A binding site that mixes charged and greasy side chains poses a double problem: a binder must cover the nonpolar surface without leaving buried charges unpartnered. The site here, on an 8.4 kDa Cro protein, sets arginines and acidic residues among a tryptophan and several leucines, across helices and loops. The binder is an antibody Fv, numbered sequentially along each chain. All structures and binding outcomes here are computational predictions, not measurements.

Target sequence: MTSIAPPLPDASATTIEALIQDCGGVSVVARALKLSRQSVWEWLERGRLPWSELDGRTQYAPVLAGMQRELSLSVDDIRRIGLTI

Starting design, the current lead as we begin: VH: QVQLQESGPGLVKPSETLSLTCTVSGYSISSVGAWGWIRQPPGKGLEWIGSIFAFGPTVYNPSLKTRVTISVDTSKNQFSLKLSSVTAADTAVYYCARIRALSEDPEDADSPAIDIWGQGTMVTVSS VL: QSALTQPPSASGSPGQSVTISCTGTSSDVGDDEYVSWYQQHPGKAPKLMIYEDSKRASGVPDRFSGSKSGNTASLTVSGLQAEDEADYYCSSEGDSVLIVFGGGTKLTVL

Structure prediction before any mutation:
């Protein structure tokens, strides 16, 4: 539960690990998304959400956006984590 | 059923901008997918230029990044390529393409493949 | 030059099997990186044959099969037919969402 949040850090500096931890950790996220913990761990290892999220086959980012505790990244910000643009 | 068709000038002068459009029929460009450009110099291999994701950013081949822009016009169901400051090395057949993560298994979500290719259009850079 | 290495050519007689290799680093081809294969006849656009290392695209005959071991992916064409004479390209996602192609293999049917 967030109150008045400090100014957001640069979205390009936020890591998948920081986001997942802010959402309650790997096990909590995996349960919420109905995924194995291994799948979420693979996102941490690669440093980004999977291809299916970018092409729109899956909609994990909207769920993660609602699970943030102290961060307030947008859905678009979450999808761009770890991408070199 | 789904078709991609390249269009644009086949001849471009050195130092000018190569500009191509891909028209998508039978499928909405706003639907699931990414939309990419690939080129092939005569007698040579395939080189990915860049992609624009339906639900994500545009990404470019680092070797071309400073000269490339890919954009989408959803009202015309089209996406485009602009490649600036061209030289003879940019002479190639240019393909537009649809790229998708094809696995239906959410556990195998990082399996992109180019499942639809345009027919290709030859662009020659010459004085 | 390509980060994915393919032999420049391969050949076989009708009815035989031919295997085309595609070798990269563990970040290109290893257990975590899926490989796809494309067939290109002269003057035509490439066509997706195999995705996810070993899954055949729609309409692709079962004599085309893919596999991967270590950092090497393989496309095997069994029951070789004249129409299989084409260029074959492997492709993978690089370290990010970047797409990389192998240099291509020209398959000749003798």
């Amino acid at each position: 539960m967030t109150s008045i949040a400090p100014p957001l850090p640069d979205a390009s500096a936020t890591t998948i690990e920081a986001l997942i931890q802010d959402c309650g950790g790997v096990s909590v996220v995996a349960r919420a998304l109905k995924l194995s913990r291994q799948s979420v761990w693979e996102w941490l290892e690669r440093g980004r959400l999977p291809w299916s999220e970018l092409d729109g086959r899956t909609q994990y980012a909207p769920v993660l956006a609602g699970m943030q505790r102290e961060l307030s990244l947008s859905v678009d910000d979450i999808r761009r984590i770890g991408l070199t643009i | 059923q789904v078709q991609l068709q390249e269009s644009g000038p086949g001849l471009v002068k050195p130092s000018e901008t190569l500009s191509l459009t891909c028209t998508v029929s039978g499928y909405s460009i706003s639907s699931v997918g990414a939309w990419g450009w690939i080129r092939q110099p005569p007698g040579k291999g395939l080189e990915w230029i860049g992609s624009i994701f339906a639900f994500g950013p545009t990404v470019y081949n680092p070797s071309l990044k400073t000269r490339v822009t890919i954009s989408v016009d959803t009202s015309k169901n089209q996406f485009s390529l602009k490649l600036s400051s061209v030289t003879a090395a940019d002479t190639a057949v240019y393909y537009c393409a649809r790229i998708r993560a094809l696995s239906e298994d959410p556990e195998d979500a990082d399996s992109p493949a180019i499942d639809i290719w345009g027919q290709g259009t030859m662009v020659t850079v010459s004085s | 030059q390509s980060a994915l290495t393919q032999p420049p050519s391969a050949s076989g007689s009708p009815g035989q099997s031919v295997t085309i290799s595609c070798t990269g680093t563990s970040s290109d081809v290893g257990d975590d990186e899926y490989v796809s294969w494309y067939q290109q006849h002269p003057g035509k656009a490439p066509k997706l044959m195999i995705y996810e290392d070993s899954k055949r695209a729609s309409g692709v005959p079962d004599r085309f099969s893919g596999s991967k071991s270590g950092n090497t992916a393989s496309l095997t064409v069994s029951g070789l037919q004249a129409e299989d004479e084409a260029d074959y390209y492997c492709s993978s996602e690089g370290d990010s969402v970047l797409i990389v192609f192998g240099g291509g293999t020209k398959l000749t049917v003798l």

Q: What does heavy-chain Ala34Tyr do in CDR-H1?

A: It is strongly disfavored by the calculation. The alanine's methyl group lies against target Trp51, and with tyrosine the complex has no reliable model. There is probably too little room for a ring.

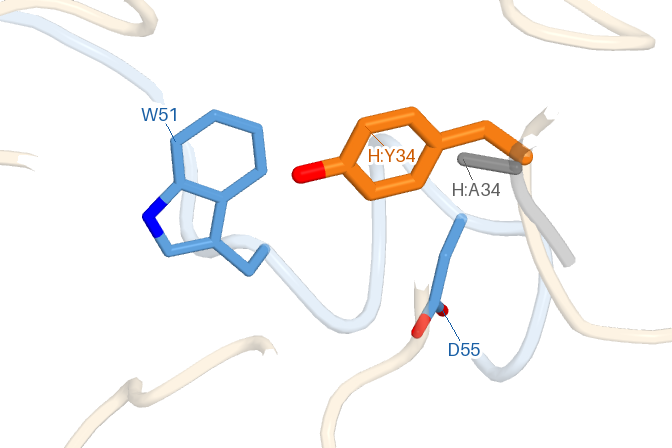
Heavy-chain Ala34Tyr near target Trp51 and Asp55, with the old side chain gray, the new one orange and target residues blue. The close-ups each come from a single predicted structure, whose polar contacts are dashed; the text goes by what most predictions agree on, which may be fewer bonds.

Q: How does heavy-chain Asp110Ile + light-chain Asp32Asn + Glu93Tyr fare?

A: This variant is predicted to be damaging, and its placement is uncertain. Heavy-chain Asp110 and light-chain Glu93 each form salt bridges with target Arg46 and Arg48. Losing them plausibly outweighs any relief from neutralizing light-chain Asp32, which sits near the like-charged target Glu45.

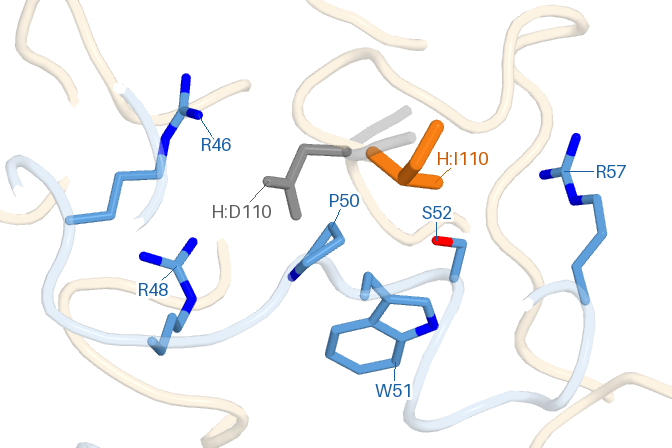
Heavy-chain Asp110Ile with target Arg46, Arg48, Pro50 and Trp51.

Q: What about heavy-chain Pro106Met + Pro112Ser + light-chain Glu93Asp?

A: The calculation disfavors it and finds no dependable binding mode. Heavy-chain Pro112 rests on target Trp51, while Pro106 only grazes the target. Removing prolines may loosen CDR-H3, and aspartate may be too short to reach the arginines that light-chain Glu93 pairs with.

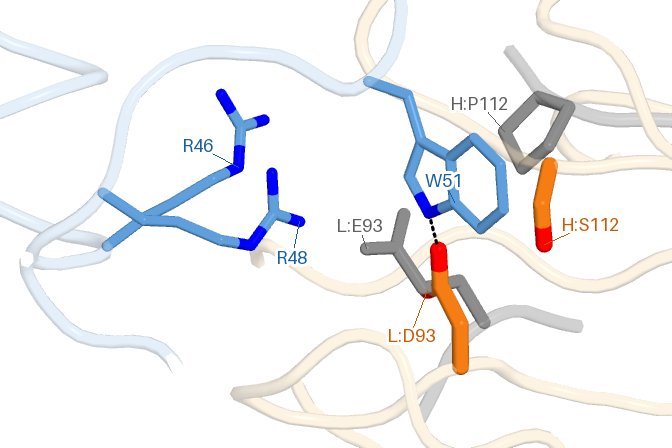
Light-chain Glu93Asp and heavy-chain Pro112Ser with target Arg46, Arg48 and Trp51.

Q: What follows from heavy-chain Arg100Ser + Ala101Gly + light-chain Leu98Tyr?

A: The combination is predicted to be damaging. Heavy-chain Ala101 contacts target Trp51 and Ser52, and its backbone hydrogen-bonds to Asp55 and Arg57; glycine keeps only faint contact. That loss may outweigh the new contact between light-chain Tyr98 and target Thr84. Heavy-chain position 100 stays marginal either way.

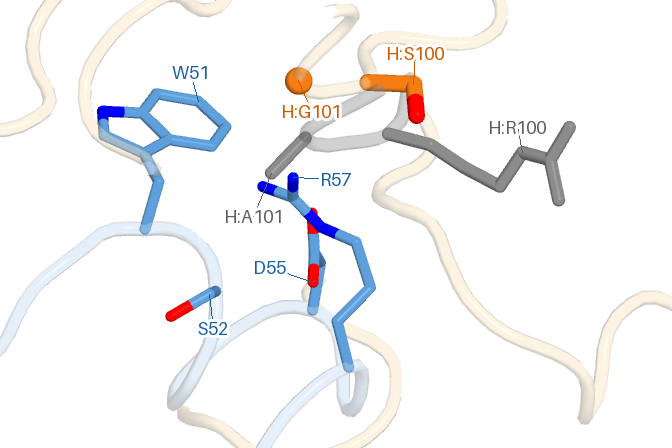
Heavy-chain Ala101Gly and Arg100Ser with target Trp51, Ser52, Asp55 and Arg57.

Q: What happens with heavy-chain Phe53Val in CDR-H2?

A: It is predicted to be tolerated, with no real change. Phenylalanine lies against target Trp51 and Leu54, which valine hardly reaches, and heavy-chain Pro57 loses contact with target Ile85. The ring apparently contributes little on balance.

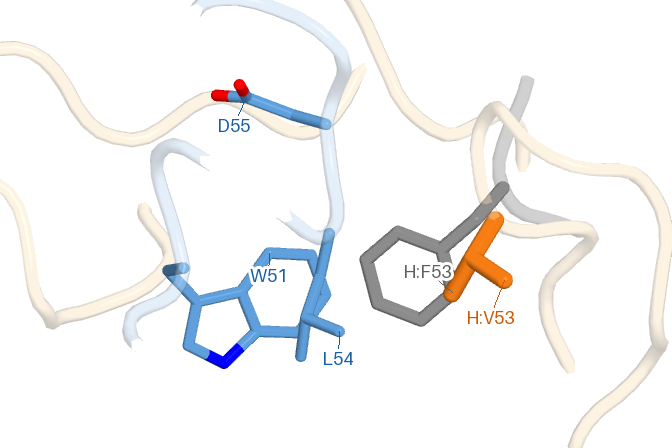
Heavy-chain Phe53Val with target Trp51, Leu54 and Asp55.

Q: And heavy-chain Gly33Asp + Phe53Leu + Phe55Thr?

A: The calculation strongly disfavors this variant and cannot place it reliably. Heavy-chain Gly33 makes a backbone hydrogen bond with target Asp55, so an aspartate here could bring like charges together. Threonine also removes the heavy-chain Phe55 ring from beside target Gly56 and Arg79. No single mutation can be blamed.

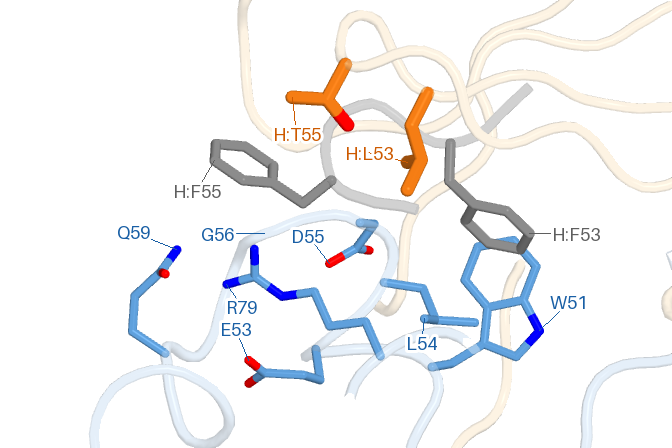
Heavy-chain Phe55Thr and Phe53Leu, laid onto the earlier design's pose, with target Trp51, Leu54, Gly56 and Arg79.

Q: How does heavy-chain Val32Tyr + Ala34Phe + Phe53Leu compare?

A: It is disfavored by the calculation, with no trustworthy geometry. Heavy-chain Val32 fits against target Asp55, Gly56 and Arg57, and Ala34 against Trp51. Aromatic rings may crowd both spots, consistent with the earlier tyrosine at position 34.

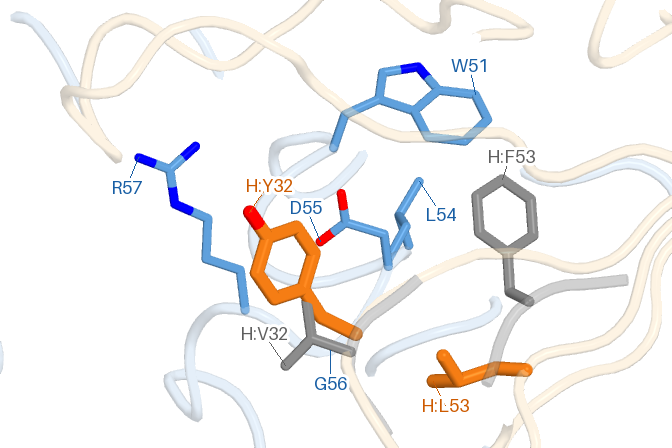
Heavy-chain Val32Tyr and Phe53Leu with target Trp51, Leu54, Asp55 and Arg57.

Q: What comes of heavy-chain Leu102Glu + Glu107Leu + light-chain Glu93Ala?

A: The predicted effect is damaging, and the arrangement is unresolved. Heavy-chain Glu107 hydrogen-bonds to target Ser36 and Ser39, which a leucine side chain cannot do. Alanine strips light-chain position 93 of its salt bridges and its hydrogen bond to target Trp51. The new glutamate replaces a residue that only brushes target Arg57.

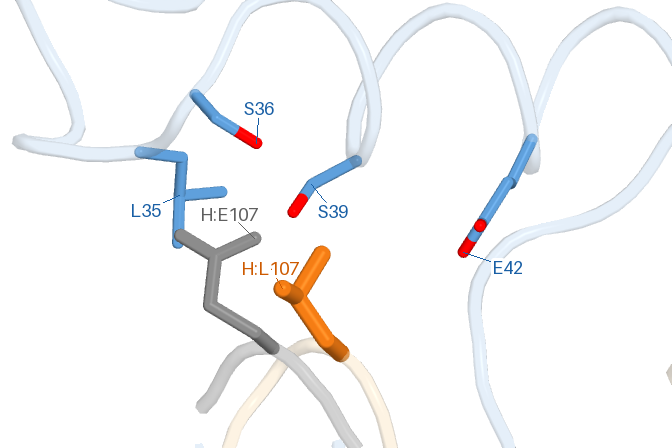
Heavy-chain Glu107Leu with target Leu35, Ser36, Ser39 and Glu42.

Q: Where does heavy-chain Gly33Leu + Gly56Met + Val59Ile land?

A: It is predicted to be severely damaging, and no convincing complex emerges. Heavy-chain Gly33 meets target Asp55 backbone to backbone, while Gly56 and Val59 lightly touch target Leu54 and Thr84, respectively. Glycine allows close approach and unusual backbone angles, so added bulk may distort these loops.

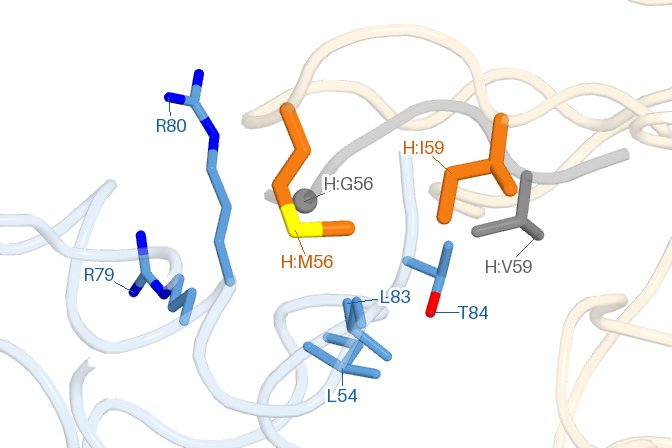
Heavy-chain Gly56Met and Val59Ile with target Leu54, Arg80, Leu83 and Thr84.

Q: What does heavy-chain Phe53Leu do alone?

A: It is strongly favored by the calculation and becomes the current lead. Leucine keeps the contact with target Trp51 but gives up Leu54. Next door, heavy-chain Ala54 gains a backbone hydrogen bond with target Leu54 and contact with Asp55. Leucine may let the loop settle closer while still reaching the tryptophan, as valine scarcely does. Its companion mutations presumably masked this benefit earlier.

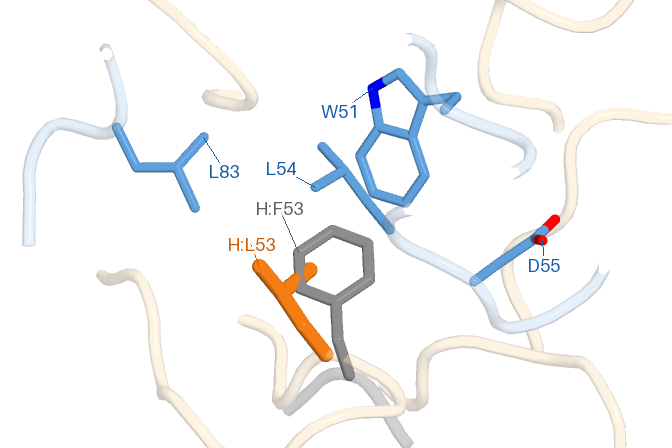
Heavy-chain Phe53Leu with target Trp51, Leu54, Asp55 and Leu83.

Q: With that leucine in place, what about heavy-chain Ala54His?

A: The calculation is indifferent, so the current lead stands. Histidine retains the backbone bond to target Leu54 and the contact with Asp55, and extends to Gly56. The extra contact brings no evident gain.

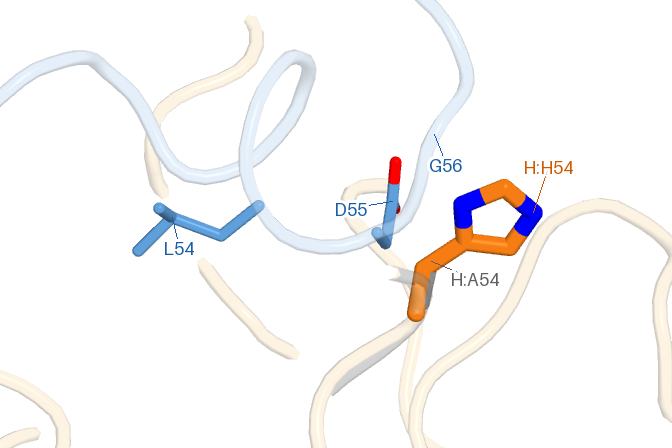
Heavy-chain Ala54His with target Leu54, Asp55 and Gly56.

Q: How does heavy-chain Ala109Gly behave in CDR-H3?

A: It is predicted to be tolerated, without displacing the current lead. Glycine keeps the backbone hydrogen bond to target Ser52 and adds one to Trp51, while heavy-chain Glu104 loses its backbone bond to target Arg57. These changes may cancel.

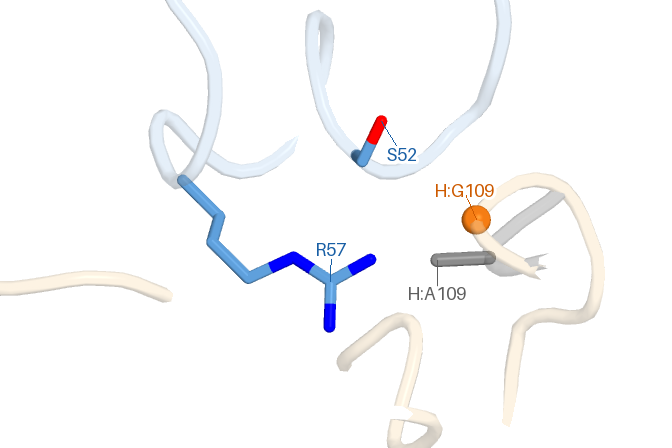
Heavy-chain Ala109Gly with target Ser52 and Arg57.

Q: What is the effect of heavy-chain Arg100Asn + Asp110Lys + Pro112Glu?

A: This set is strongly disfavored by the calculation, and its docking is uncertain. Lysine puts a positive charge where heavy-chain Asp110 pairs with target Arg46 and Arg48. Glutamate puts a negative one where proline covers target Trp51. Either could be costly.

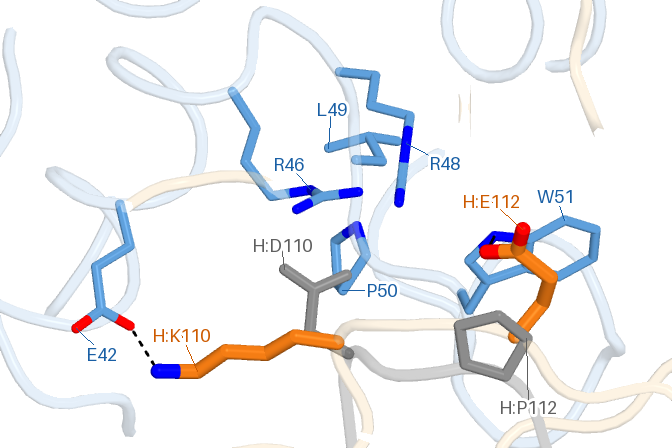
Heavy-chain Asp110Lys and Pro112Glu with target Arg46, Arg48, Pro50 and Trp51.

Q: What does light-chain Val97Phe do in CDR-L3?

A: It is predicted to be severely damaging. Valine contacts target Trp51 and Leu83; phenylalanine adds Arg48 and Leu54, and the heavy chain gains contacts too. Light-chain Ser96, however, loses its hydrogen bond to the backbone of target Gly82. The contacts alone hardly explain so large a drop, though the ring may strain the fit.

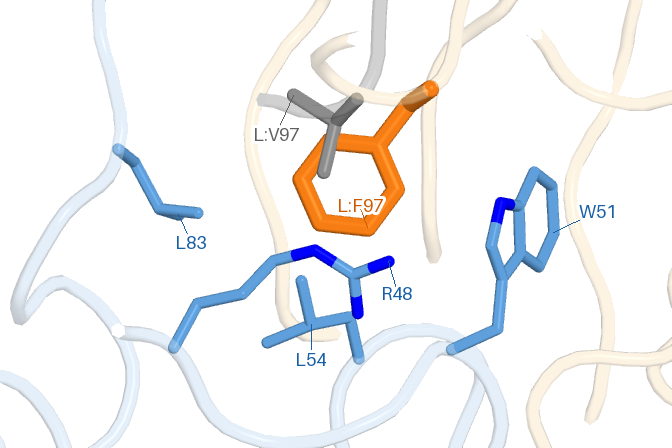
Light-chain Val97Phe with target Arg48, Trp51, Leu54 and Leu83.

Q: How about heavy-chain Leu53Tyr + Asp110Tyr + light-chain Val97Ile?

A: The calculation strongly disfavors it and offers no dependable structure. All three positions border target Trp51, and each side chain grows. Crowding is plausible, as is a penalty for losing heavy-chain Asp110's salt bridges to target Arg46 and Arg48.

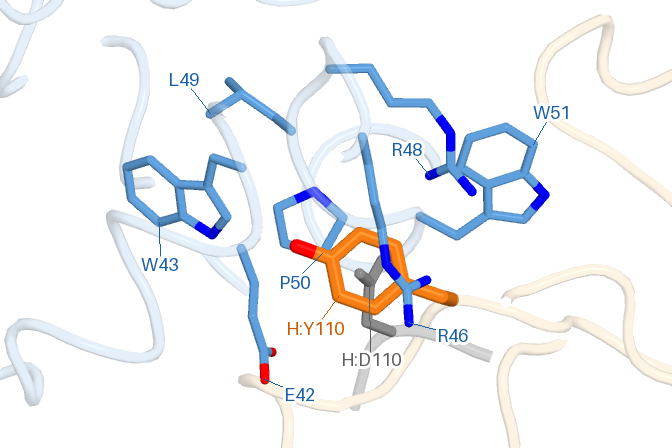
Heavy-chain Asp110Tyr with target Arg46, Arg48, Pro50 and Trp51.

Q: What results from heavy-chain Ala54His + Pro57Ala + light-chain Leu98Thr?

A: This variant is predicted to be advantageous, and all three mutations enter the current lead. Histidine again reaches target Gly56, alanine largely withdraws from the proline's contacts with target Arg80 and Ile85, and light-chain position 98 has no persistent contact before or after. Histidine alone was neutral, so the gain probably involves the other mutations, but the contacts do not show how.

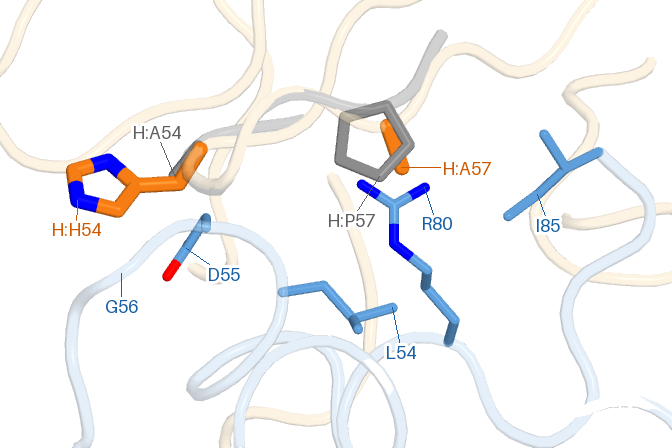
Heavy-chain Ala54His and Pro57Ala with target Leu54, Asp55, Gly56, Arg80 and Ile85.

Q: What does heavy-chain Ala109Gly do in this background?

A: Again it is predicted to be tolerated, and it is not carried forward. This time the backbone bond to target Ser52 disappears with no lasting contact in its place, suggesting that the bond is dispensable.

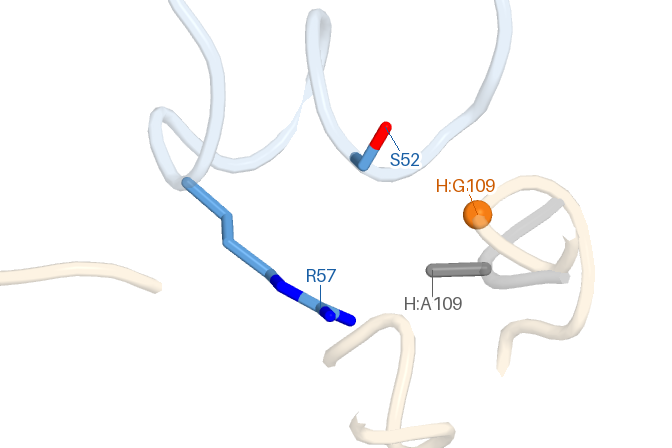
Heavy-chain Ala109Gly with target Ser52 and Arg57.

Q: What about light-chain Asp95Gly + Ser96Gly + Val97Ala?

A: The calculation favors it, making it the current lead. Light-chain Gly96 trades serine's contacts with target Gly82, Leu83 and Thr84 for a backbone-to-backbone hydrogen bond with Thr84. Light-chain Ala97 keeps target Trp51 but releases Arg48 and Leu83. Heavy-chain Val59 and light-chain Thr98 now lie against target Thr84, which light-chain Gly95 just reaches. A slimmer loop may seat better, though no single mutation is isolated.

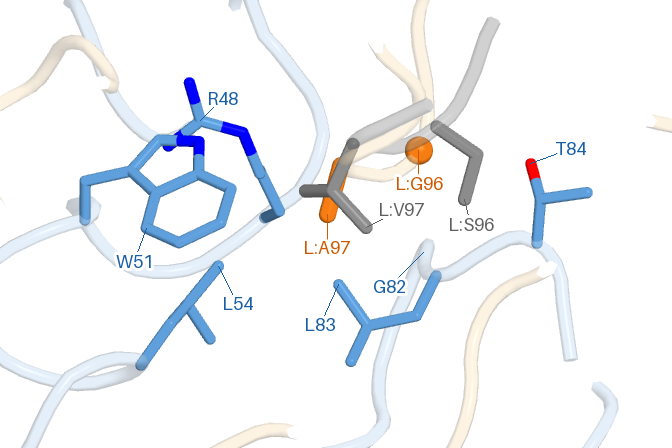
Light-chain Ser96Gly and Val97Ala with target Arg48, Trp51, Gly82, Leu83 and Thr84.

That variant is the best overall, strongly favored over the start and with a confidently modelled interface. It carries heavy-chain Phe53Leu + Ala54His + Pro57Ala and light-chain Asp95Gly + Ser96Gly + Val97Ala + Leu98Thr.

Final design: VH: QVQLQESGPGLVKPSETLSLTCTVSGYSISSVGAWGWIRQPPGKGLEWIGSILHFGATVYNPSLKTRVTISVDTSKNQFSLKLSSVTAADTAVYYCARIRALSEDPEDADSPAIDIWGQGTMVTVSS VL: QSALTQPPSASGSPGQSVTISCTGTSSDVGDDEYVSWYQQHPGKAPKLMIYEDSKRASGVPDRFSGSKSGNTASLTVSGLQAEDEADYYCSSEGGGATIVFGGGTKLTVL

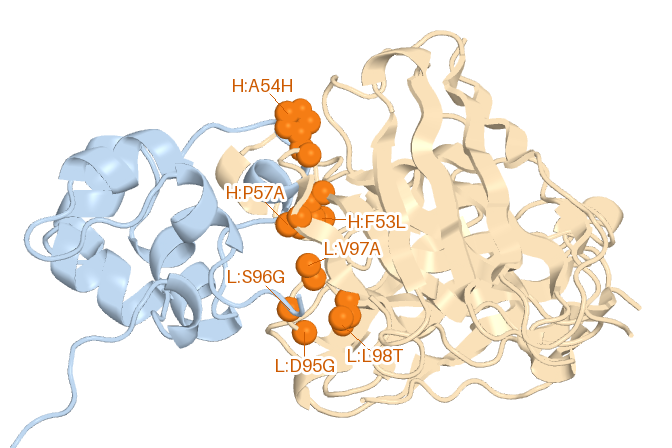
The final complex, target pale blue and binder pale orange, with side chains that differ from the start as orange spheres.

For this target, the predictions favor surrounding Trp51 with small or medium nonpolar side chains: heavy-chain Ala34, Leu53, Ile99, Ala101 and Pro112, and light-chain Ala97. The clearest single gain is leucine at heavy-chain 53, whereas aromatic rings at heavy-chain 34 and light-chain 97 are strongly disfavored.

They also favor keeping heavy-chain Asp110 and light-chain Glu93 facing the target's Arg46 and Arg48 patch, and heavy-chain Glu107 beside target Ser36 and Ser39, although these acids were changed only in combinations. Close backbone contact completes the interface: heavy-chain Gly33 with target Asp55, heavy-chain position 54 with target Leu54, and a compact CDR-L3 with target Thr84. The changes to avoid, by these predictions, are enlarging heavy-chain Gly33, removing or reversing the charges opposite the arginines, and adding bulk around the tryptophan just to make more contacts.